Side-chain substitutions in a minibinder against a bacterial pyrophosphokinase

The target is bacterial 2-amino-4-hydroxy-6-hydroxymethyldihydropteridine pyrophosphokinase: MSIFLGLGTNLGNRKNNLNKSILLLNNSEKLNILCKSKIYETSPMENLEQGYFLNQIIKIEFNGTLEDLFLCTQKVERKMGKLNQKIRYQPRIIDIDILSFNDFIVNTEKISVPHPKIKFRKFVLKPWTDIDSNYILPNSKMTIKEHLDNISDLTDEVREYK

The starting design is a 77-residue minibinder: MSIYEEMEIKMDEMERLIKNDELDDAQNVFEQLKRHIREVTEGDVPFDEERFARILRRLKRLAKRLRRKQRRQRRRQ

Co-folded model of the target and the binder:
Amino acid sequence: MSIFLGLGTNLGNRKNNLNKSILLLNNSEKLNILCKSKIYETSPMENLEQGYFLNQIIKIEFNGTLEDLFLCTQKVERKMGKLNQKIRYQPRIIDIDILSFNDFIVNTEKISVPHPKIKFRKFVLKPWTDIDSNYILPNSKMTIKEHLDNISDLTDEVREYK
Amino acid sequence: MSIYEEMEIKMDEMERLIKNDELDDAQNVFEQLKRHIREVTEGDVPFDEERFARILRRLKRLAKRLRRKQRRQRRRQ
Repeated sequence: MSIFLGLGTNLGNRKNNLNKSILLLNNSEKLNILCKSKIYETSPMENLEQGYFLNQIIKIEFNGTLEDLFLCTQKVERKMGKLNQKIRYQPRIIDIDILSFNDFIVNTEKISVPHPKIKFRKFVLKPWTDIDSNYILPNSKMTIKEHLDNISDLTDEVREYK
Repeated sequence: MSIYEEMEIKMDEMERLIKNDELDDAQNVFEQLKRHIREVTEGDVPFDEERFARILRRLKRLAKRLRRKQRRQRRRQ
């Protein structure tokens, strides 16, 4: 049973935002943090007004439905100041994605797991290798490491944030 | 015009520039394509997974060709 969340932030005290989001997630009676990746930084090349993103992956245990987890993540985002969910290309205090939920393959208007963009996102794949580089998503034949290698030099650099 | 159509047109241009040894211009188009990739993966554009995967496969081949020619050009200098 494996549940993975992706955390991202590019506004304010970014490391504090990641830590606060984890504390708020763990405040749920149904959710336990099993492990966390290192924190990684990605620099956006074309928009100097946006700060650099920090990304982190966490593995969790959750005693609830996929829909319960989605509501949980939405509540944490709101508490941290995600006031307008429809604004595009805006800096975000925190962004919490459900990357995978056990062996589920679900595609609805609100929820898609495994997240459809995992295999194209170095800022997801690189941190995930800290937790389980050999993990195979239920809708894939490739490991996380193999997906990471597959996207080579086509995306922005992703470096450990210290 | 969709972002995927824009990327496909730019890959045609990149390929033409590589073929004609316009390597600096080809590099510039490649950098533009990398920005489009970011927009698809991080933005709110409609996501077409299969088309995007095909674009990335082609772009990887073009990038390899560009790097190979750039290495040869540097050795001539």

The target site combines hydrophobic side chains, including Phe120, Phe123 and Leu154, with the basic Lys117, Lys119 and Arg121, the acidic Asp153 and Asp156, and a loop running from Ser43 to Glu46. The binder faces it with helices 2 and 3 and the loop between them. Each step modifies the incumbent, the best design so far, and is compared with it. All structures and outcomes are computed, from predicted complexes evaluated where the two chains meet, and none is measured.

The first step puts methionine in place of Lys34, in helix 2, and tryptophan in place of Phe47, in the loop, and predicted affinity is essentially unchanged. Met34 keeps the lysine's contact with target Leu154 and also reaches target Met45. Trp47 still lies against the target's Lys117 and Phe120 but leaves Pro116. Gains and losses may cancel, and the starting design remains the incumbent.

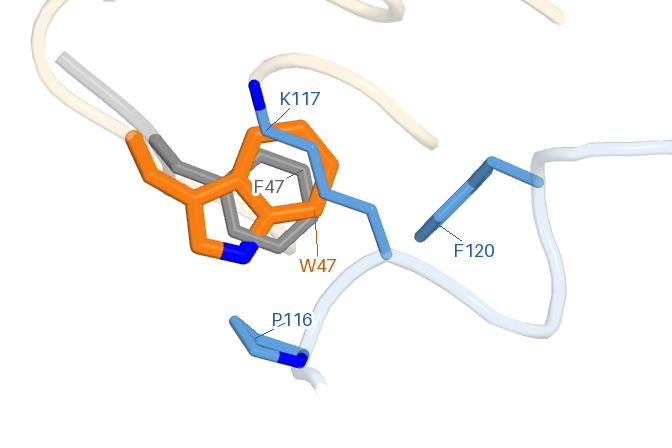
Tryptophan in place of Phe47 beside target Pro116, Lys117 and Phe120, with the old side chain gray, the new one orange and target residues blue. In every panel, a dashed line is a polar contact in that particular model; a bond that most other predictions lack is treated as absent in the text.

With valine in place of Ala63, in helix 3, predicted affinity rises. The alanine makes no consistent contact, whereas valine just grazes target Leu154, perhaps extending the hydrophobic cover around it. The contacts explain little, since the binder also loses a hydrogen bond from Gly43 to target Lys117 and a salt bridge from Arg67 to target Asp153. Val63 is carried forward.

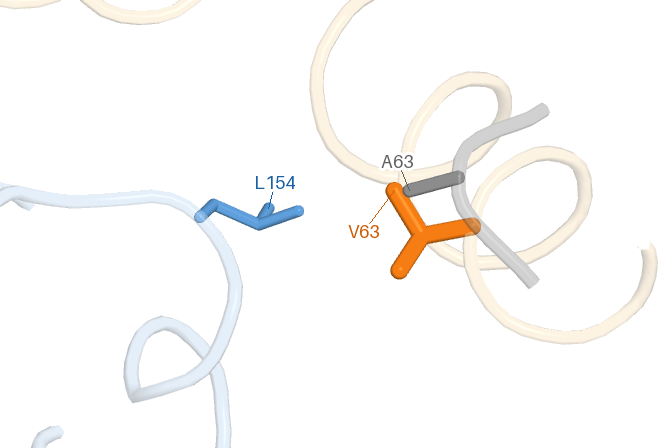
Valine in place of Ala63, with target Leu154.

Alanine in place of Thr41, in helix 2, and arginine in place of Lys60, in helix 3, together raise predicted affinity. Like threonine, Ala41 touches target Phe120 and forms a backbone hydrogen bond to target Arg121. Arg60 keeps a hydrogen bond to target Asn150, gives up the one to its backbone, and rests against both that residue and target Leu154. The binder's Gly43 bond also returns. Both substitutions enter the incumbent, with their separate contributions unresolved.

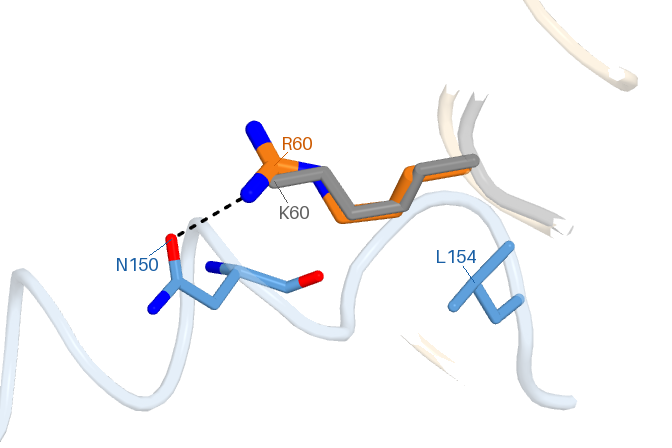
Arginine in place of Lys60, with target Asn150 and Leu154.

Lysine in place of Arg38, in helix 2, leaves predicted affinity level. It preserves the salt bridge to target Asp156 and also meets the target's Met45 and Ser43 backbone, while binder Arg60 slips off target Leu154. Either long, positive side chain appears able to serve the aspartate, and the incumbent keeps arginine.

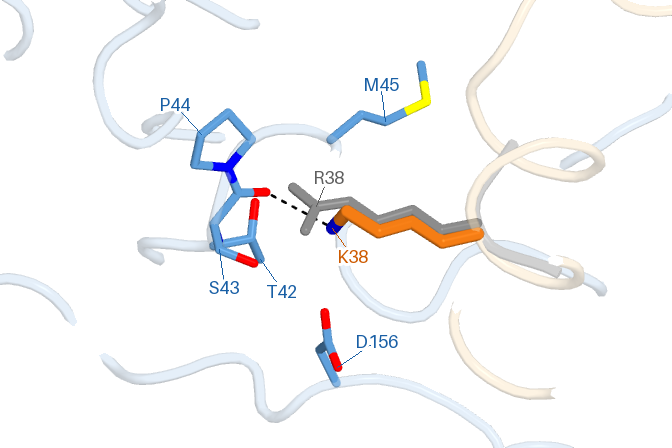
Lysine in place of Arg38, with target Ser43, Met45 and Asp156 among the residues drawn.

The next step places tyrosine at Lys34 and lysine at Glu49, in helix 3, and predicted affinity falls sharply. The variant cannot be positioned reliably on the target, so its contacts are unknown. In the incumbent, Glu49 forms a salt bridge with target Lys119, and reversing its charge would plausibly create repulsion. The bulky tyrosine near target Leu154 could also contribute.

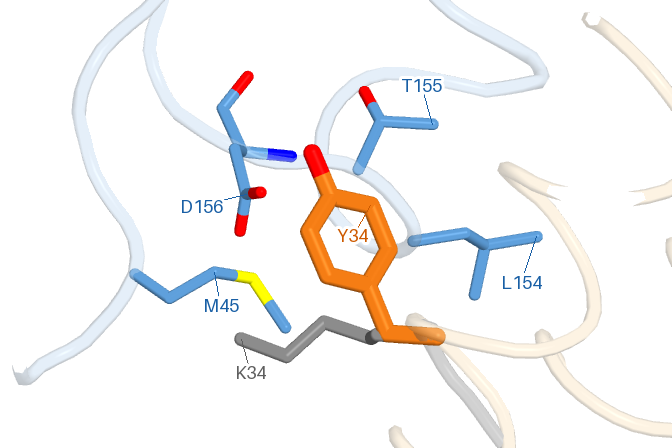
Tyrosine in place of Lys34, laid onto the earlier design's pose, with target Met45, Leu154, Thr155 and Asp156.

With leucine in place of Phe52 and arginine in place of Ala53, both in helix 3, predicted affinity falls. Both new residues touch target Phe120, which the alanine only brushes, but the binder loses Glu49's packing against target Lys119 and Arg60's hydrogen bond to target Asn150. Leucine may be a poorer partner for an aromatic ring than phenylalanine, although the arginine could equally be responsible.

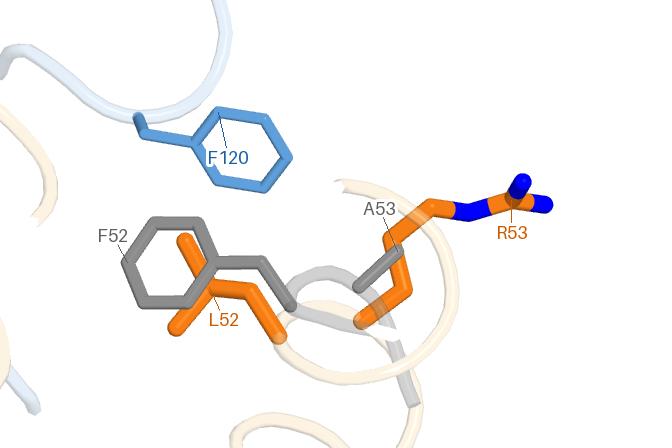
Leucine in place of Phe52 and arginine in place of Ala53, with target Phe120.

Tryptophan in place of Phe47, now paired with asparagine in place of Leu59 in helix 3, brings a large fall in predicted affinity. Trp47 again misses target Pro116, and Asn59 takes over the leucine's contact with target Leu154. A polar amide gains little against a hydrocarbon side chain and is costly to remove from water, which makes asparagine a likely cause, though it is not isolated.

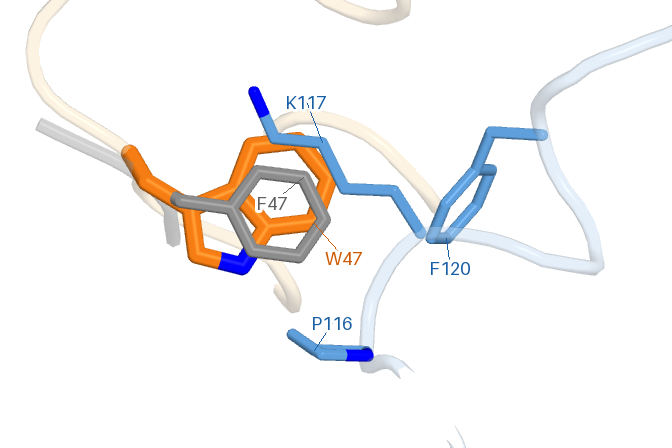
Tryptophan in place of Phe47, with target Pro116, Lys117 and Phe120.

When lysine replaces Arg38 and isoleucine replaces Val40, also in helix 2, predicted affinity holds steady. The salt bridge to target Asp156 survives, as does the hydrogen bond from position 40 to target Lys117. That bond uses the binder's backbone, which probably explains why a slightly larger side chain matters little. Neither substitution is retained.

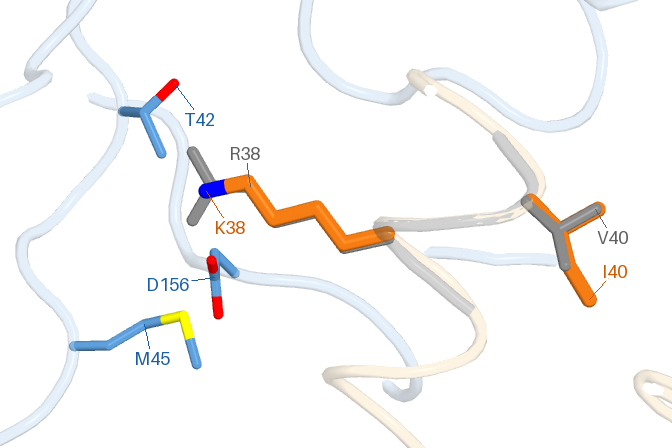
Lysine in place of Arg38 and isoleucine in place of Val40, with target Thr42, Met45 and Asp156.

Valine in place of Ile18, in helix 1, combined with a return to threonine in place of Ala41, lowers predicted affinity. Neither residue at position 18 has a lasting contact with the target. Thr41 makes the same contacts as alanine, but binder Gly43 loses its bond to target Lys117. This agrees with the earlier gain in suggesting that alanine fits better, though valine might instead disturb the binder's own fold.

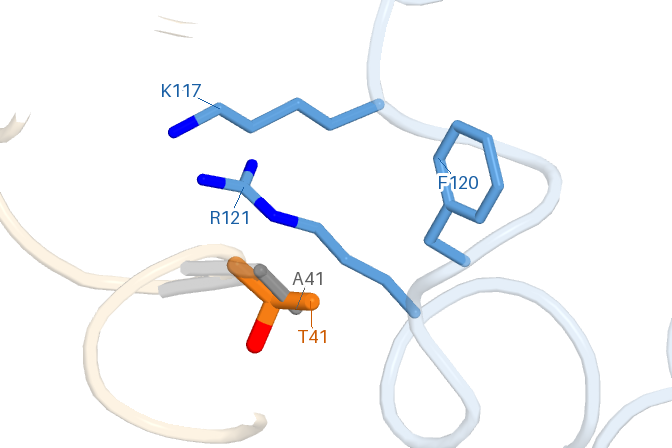
Threonine in place of Ala41, with target Lys117, Phe120 and Arg121.

Methionine in place of Leu59 makes no appreciable difference to predicted affinity. It lies against target Leu154 as leucine does, although neighbouring Arg60 of the binder loses its hydrogen bond to target Asn150. One nonpolar side chain seems to stand in for another here, and the incumbent is unchanged.

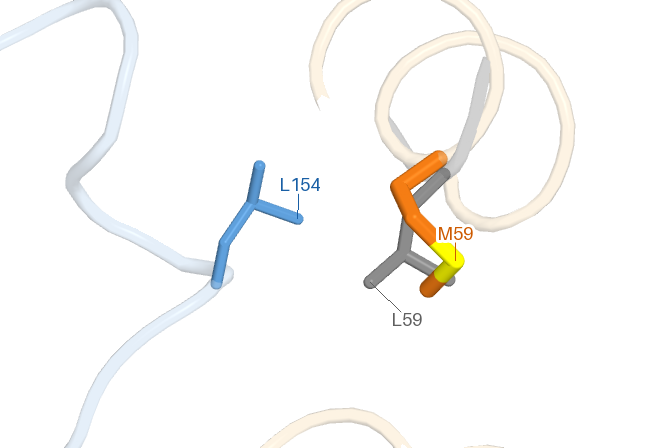
Methionine in place of Leu59, with target Leu154.

Methionine for Lys34 together with serine for Phe52 makes predicted affinity fall steeply. Met34 maintains the contact with target Leu154, and Ser52 still touches target Phe120, but binder Glu49 comes away from that ring. Since Met34 appears in the neutral first step, suspicion rests mainly on serine, which is small and polar and offers an aromatic ring little surface.

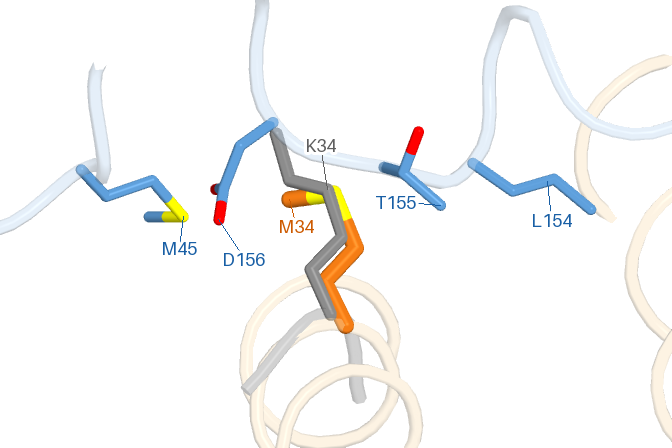
Methionine in place of Lys34, with target Met45, Leu154, Thr155 and Asp156.

For tryptophan in place of Phe52 and valine in place of Leu59, the fall in predicted affinity is large. The new residues keep their respective target partners, Phe120 and Leu154. However, binder Phe47 leaves target Pro116 and binder Glu49 no longer rests against target Lys119 or Phe120. The larger ring may crowd these neighbours, though valine's share is unknown. New contacts from the binder's Arg35 and Arg38 to the target loop apparently do not compensate.

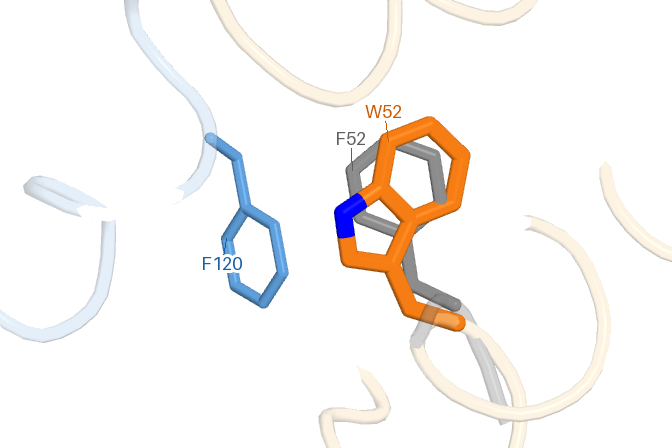
Tryptophan in place of Phe52, with target Phe120.

Glutamate in place of Phe30, in helix 2, and histidine in place of Arg60 lower predicted affinity greatly. Phenylalanine's contact with target Leu154 disappears, and the shorter histidine loses the hydrogen bond to target Asn150, only skimming the target's Asp153 and Leu154. Losing hydrophobic cover or losing the polar link could each account for the result.

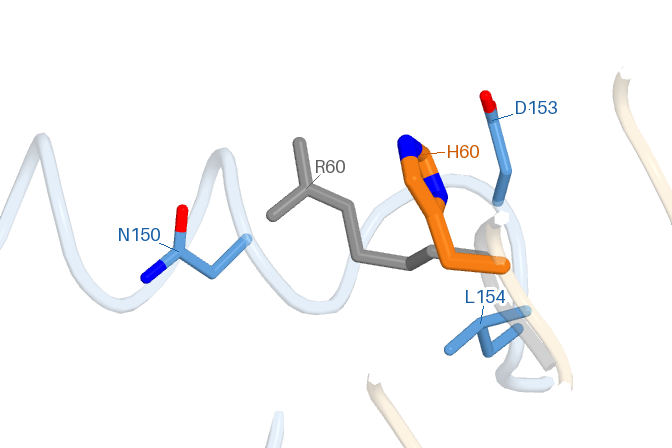
Histidine in place of Arg60, with target Asn150, Asp153 and Leu154.

With isoleucine in place of Leu56, in helix 3, and alanine in place of Leu59, predicted affinity rises. Ile56 spans the target's Phe120 and Leu154 as leucine does, and Ala59 still touches target Leu154, while binder Arg60 withdraws from it. The contacts do not explain the gain, although the reshaped nonpolar pair may let the helix sit more comfortably. Both substitutions join the incumbent.

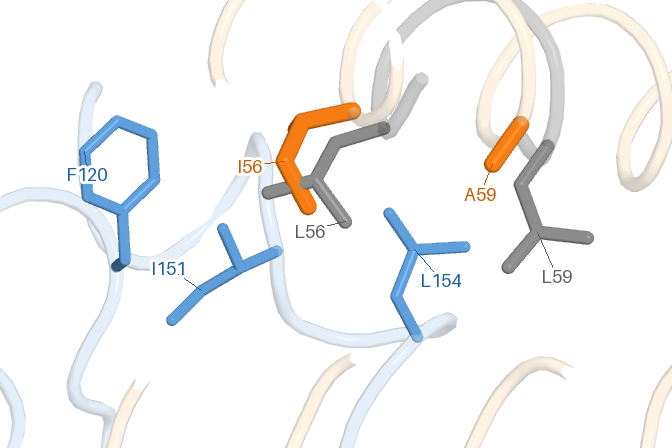
Isoleucine in place of Leu56 and alanine in place of Leu59, with target Phe120, Ile151 and Leu154.

Leucine in place of Arg38 with methionine in place of Phe52 produces a steep fall in predicted affinity. In this incumbent, Arg38 forms hydrogen bonds to the target's Ser43 and Pro44 as well as its salt bridge to Asp156. Leucine can make none of these and simply lies against target Met45 and Thr155. Met52 still meets target Phe120, but without a ring, so both changes may be costly.

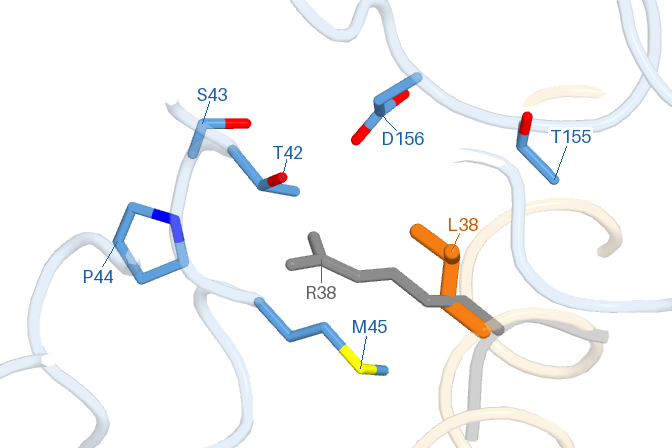
Leucine in place of Arg38, with target Ser43, Pro44, Met45, Thr155 and Asp156 among the residues drawn.

Aspartate in place of Ala41, on its own, makes predicted affinity fall sharply. It gains a salt bridge to target Arg121 and a backbone hydrogen bond to target Lys117, but loses the contact with target Phe120, while binder Arg38 detaches from target Ser43 and Met45. The new salt bridge probably cannot repay the cost of putting a charge where a methyl group meets an aromatic ring.

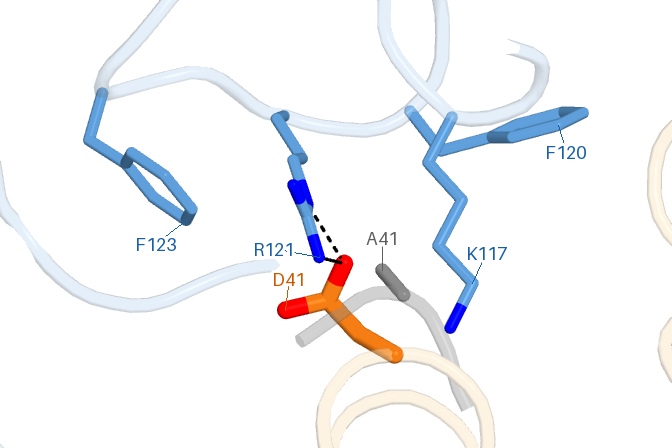
Aspartate in place of Ala41, with target Lys117, Phe120, Arg121 and Phe123.

Tryptophan for Phe47 and methionine for Glu49 together reduce predicted affinity. Trp47 once more lacks the contact with target Pro116. Met49 stays against target Phe120 but loses target Lys119, salt bridge included. Together with the earlier charge reversal, this suggests that position 49 benefits from an acid, although neither variant changes it alone.

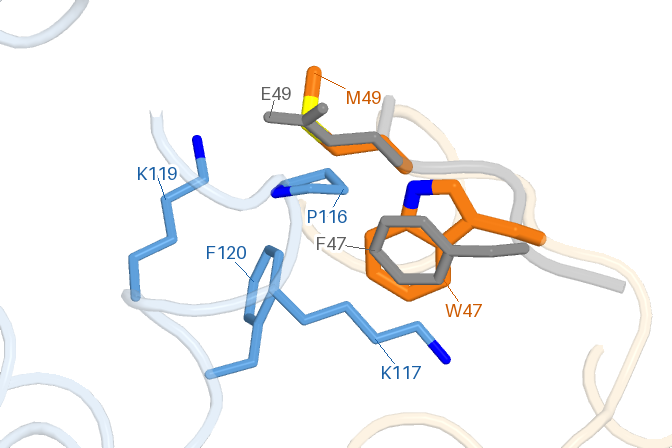
Tryptophan in place of Phe47 and methionine in place of Glu49, with target Pro116, Lys117, Lys119 and Phe120.

With histidine in place of Arg38 and aspartate in place of Glu39, both in helix 2, predicted affinity falls. Histidine, shorter and mostly uncharged, scarcely reaches target Asp156 and makes none of arginine's bonds to the target loop. Asp39 loses only a faint contact with target Met45, so position 38 is the likelier cause.

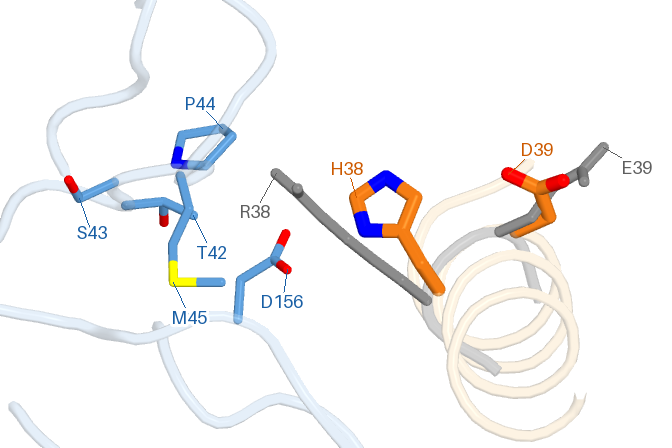
Histidine in place of Arg38 and aspartate in place of Glu39, with target Ser43, Pro44, Met45 and Asp156 among the residues drawn.

The best design overall carries Ala41, Ile56, Ala59, Arg60 and Val63. Its interface is confidently modelled, and its predicted affinity is far above that of the start. Its sequence is: MSIYEEMEIKMDEMERLIKNDELDDAQNVFEQLKRHIREVAEGDVPFDEERFARIIRRARRLVKRLRRKQRRQRRRQ

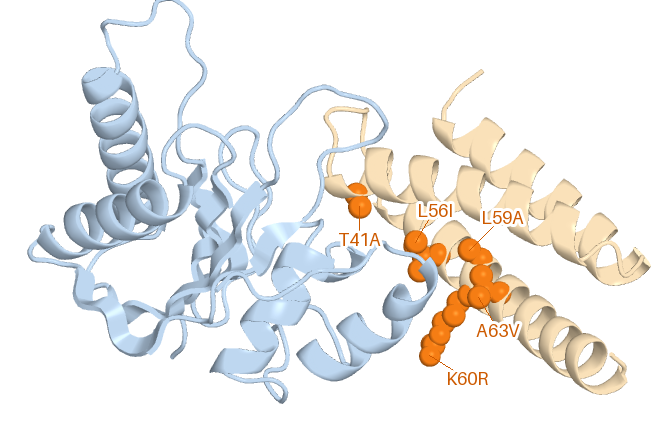
The final complex, with the target pale blue, the binder pale orange and side chains that differ from the start as orange spheres.

The predictions favor a binder that covers the target's Phe120 and Leu154 with well-fitted nonpolar side chains. Around the first, these are the binder's Phe47, Phe52 and small Ala41. Around the second they are Phe30 and Ala59, with Val63 at the margin and Ile56 bridging the two patches. Every variant replacing Phe52 fares worse, though always alongside another substitution.

Around this core, the predictions favor a long positive side chain at binder position 38 for target Asp156, an acid at 49 for target Lys119, and arginine at 60 for target Asn150. The binder's backbone at 40, 41 and 43 supplies hydrogen bonds to the target's Lys117 and Arg121. The clearest thing to avoid is aspartate at 41, despite the salt bridge it offers. Paired substitutions also argue against polar residues at 30, 52 and 59, and against removing the charges at 38 and 49.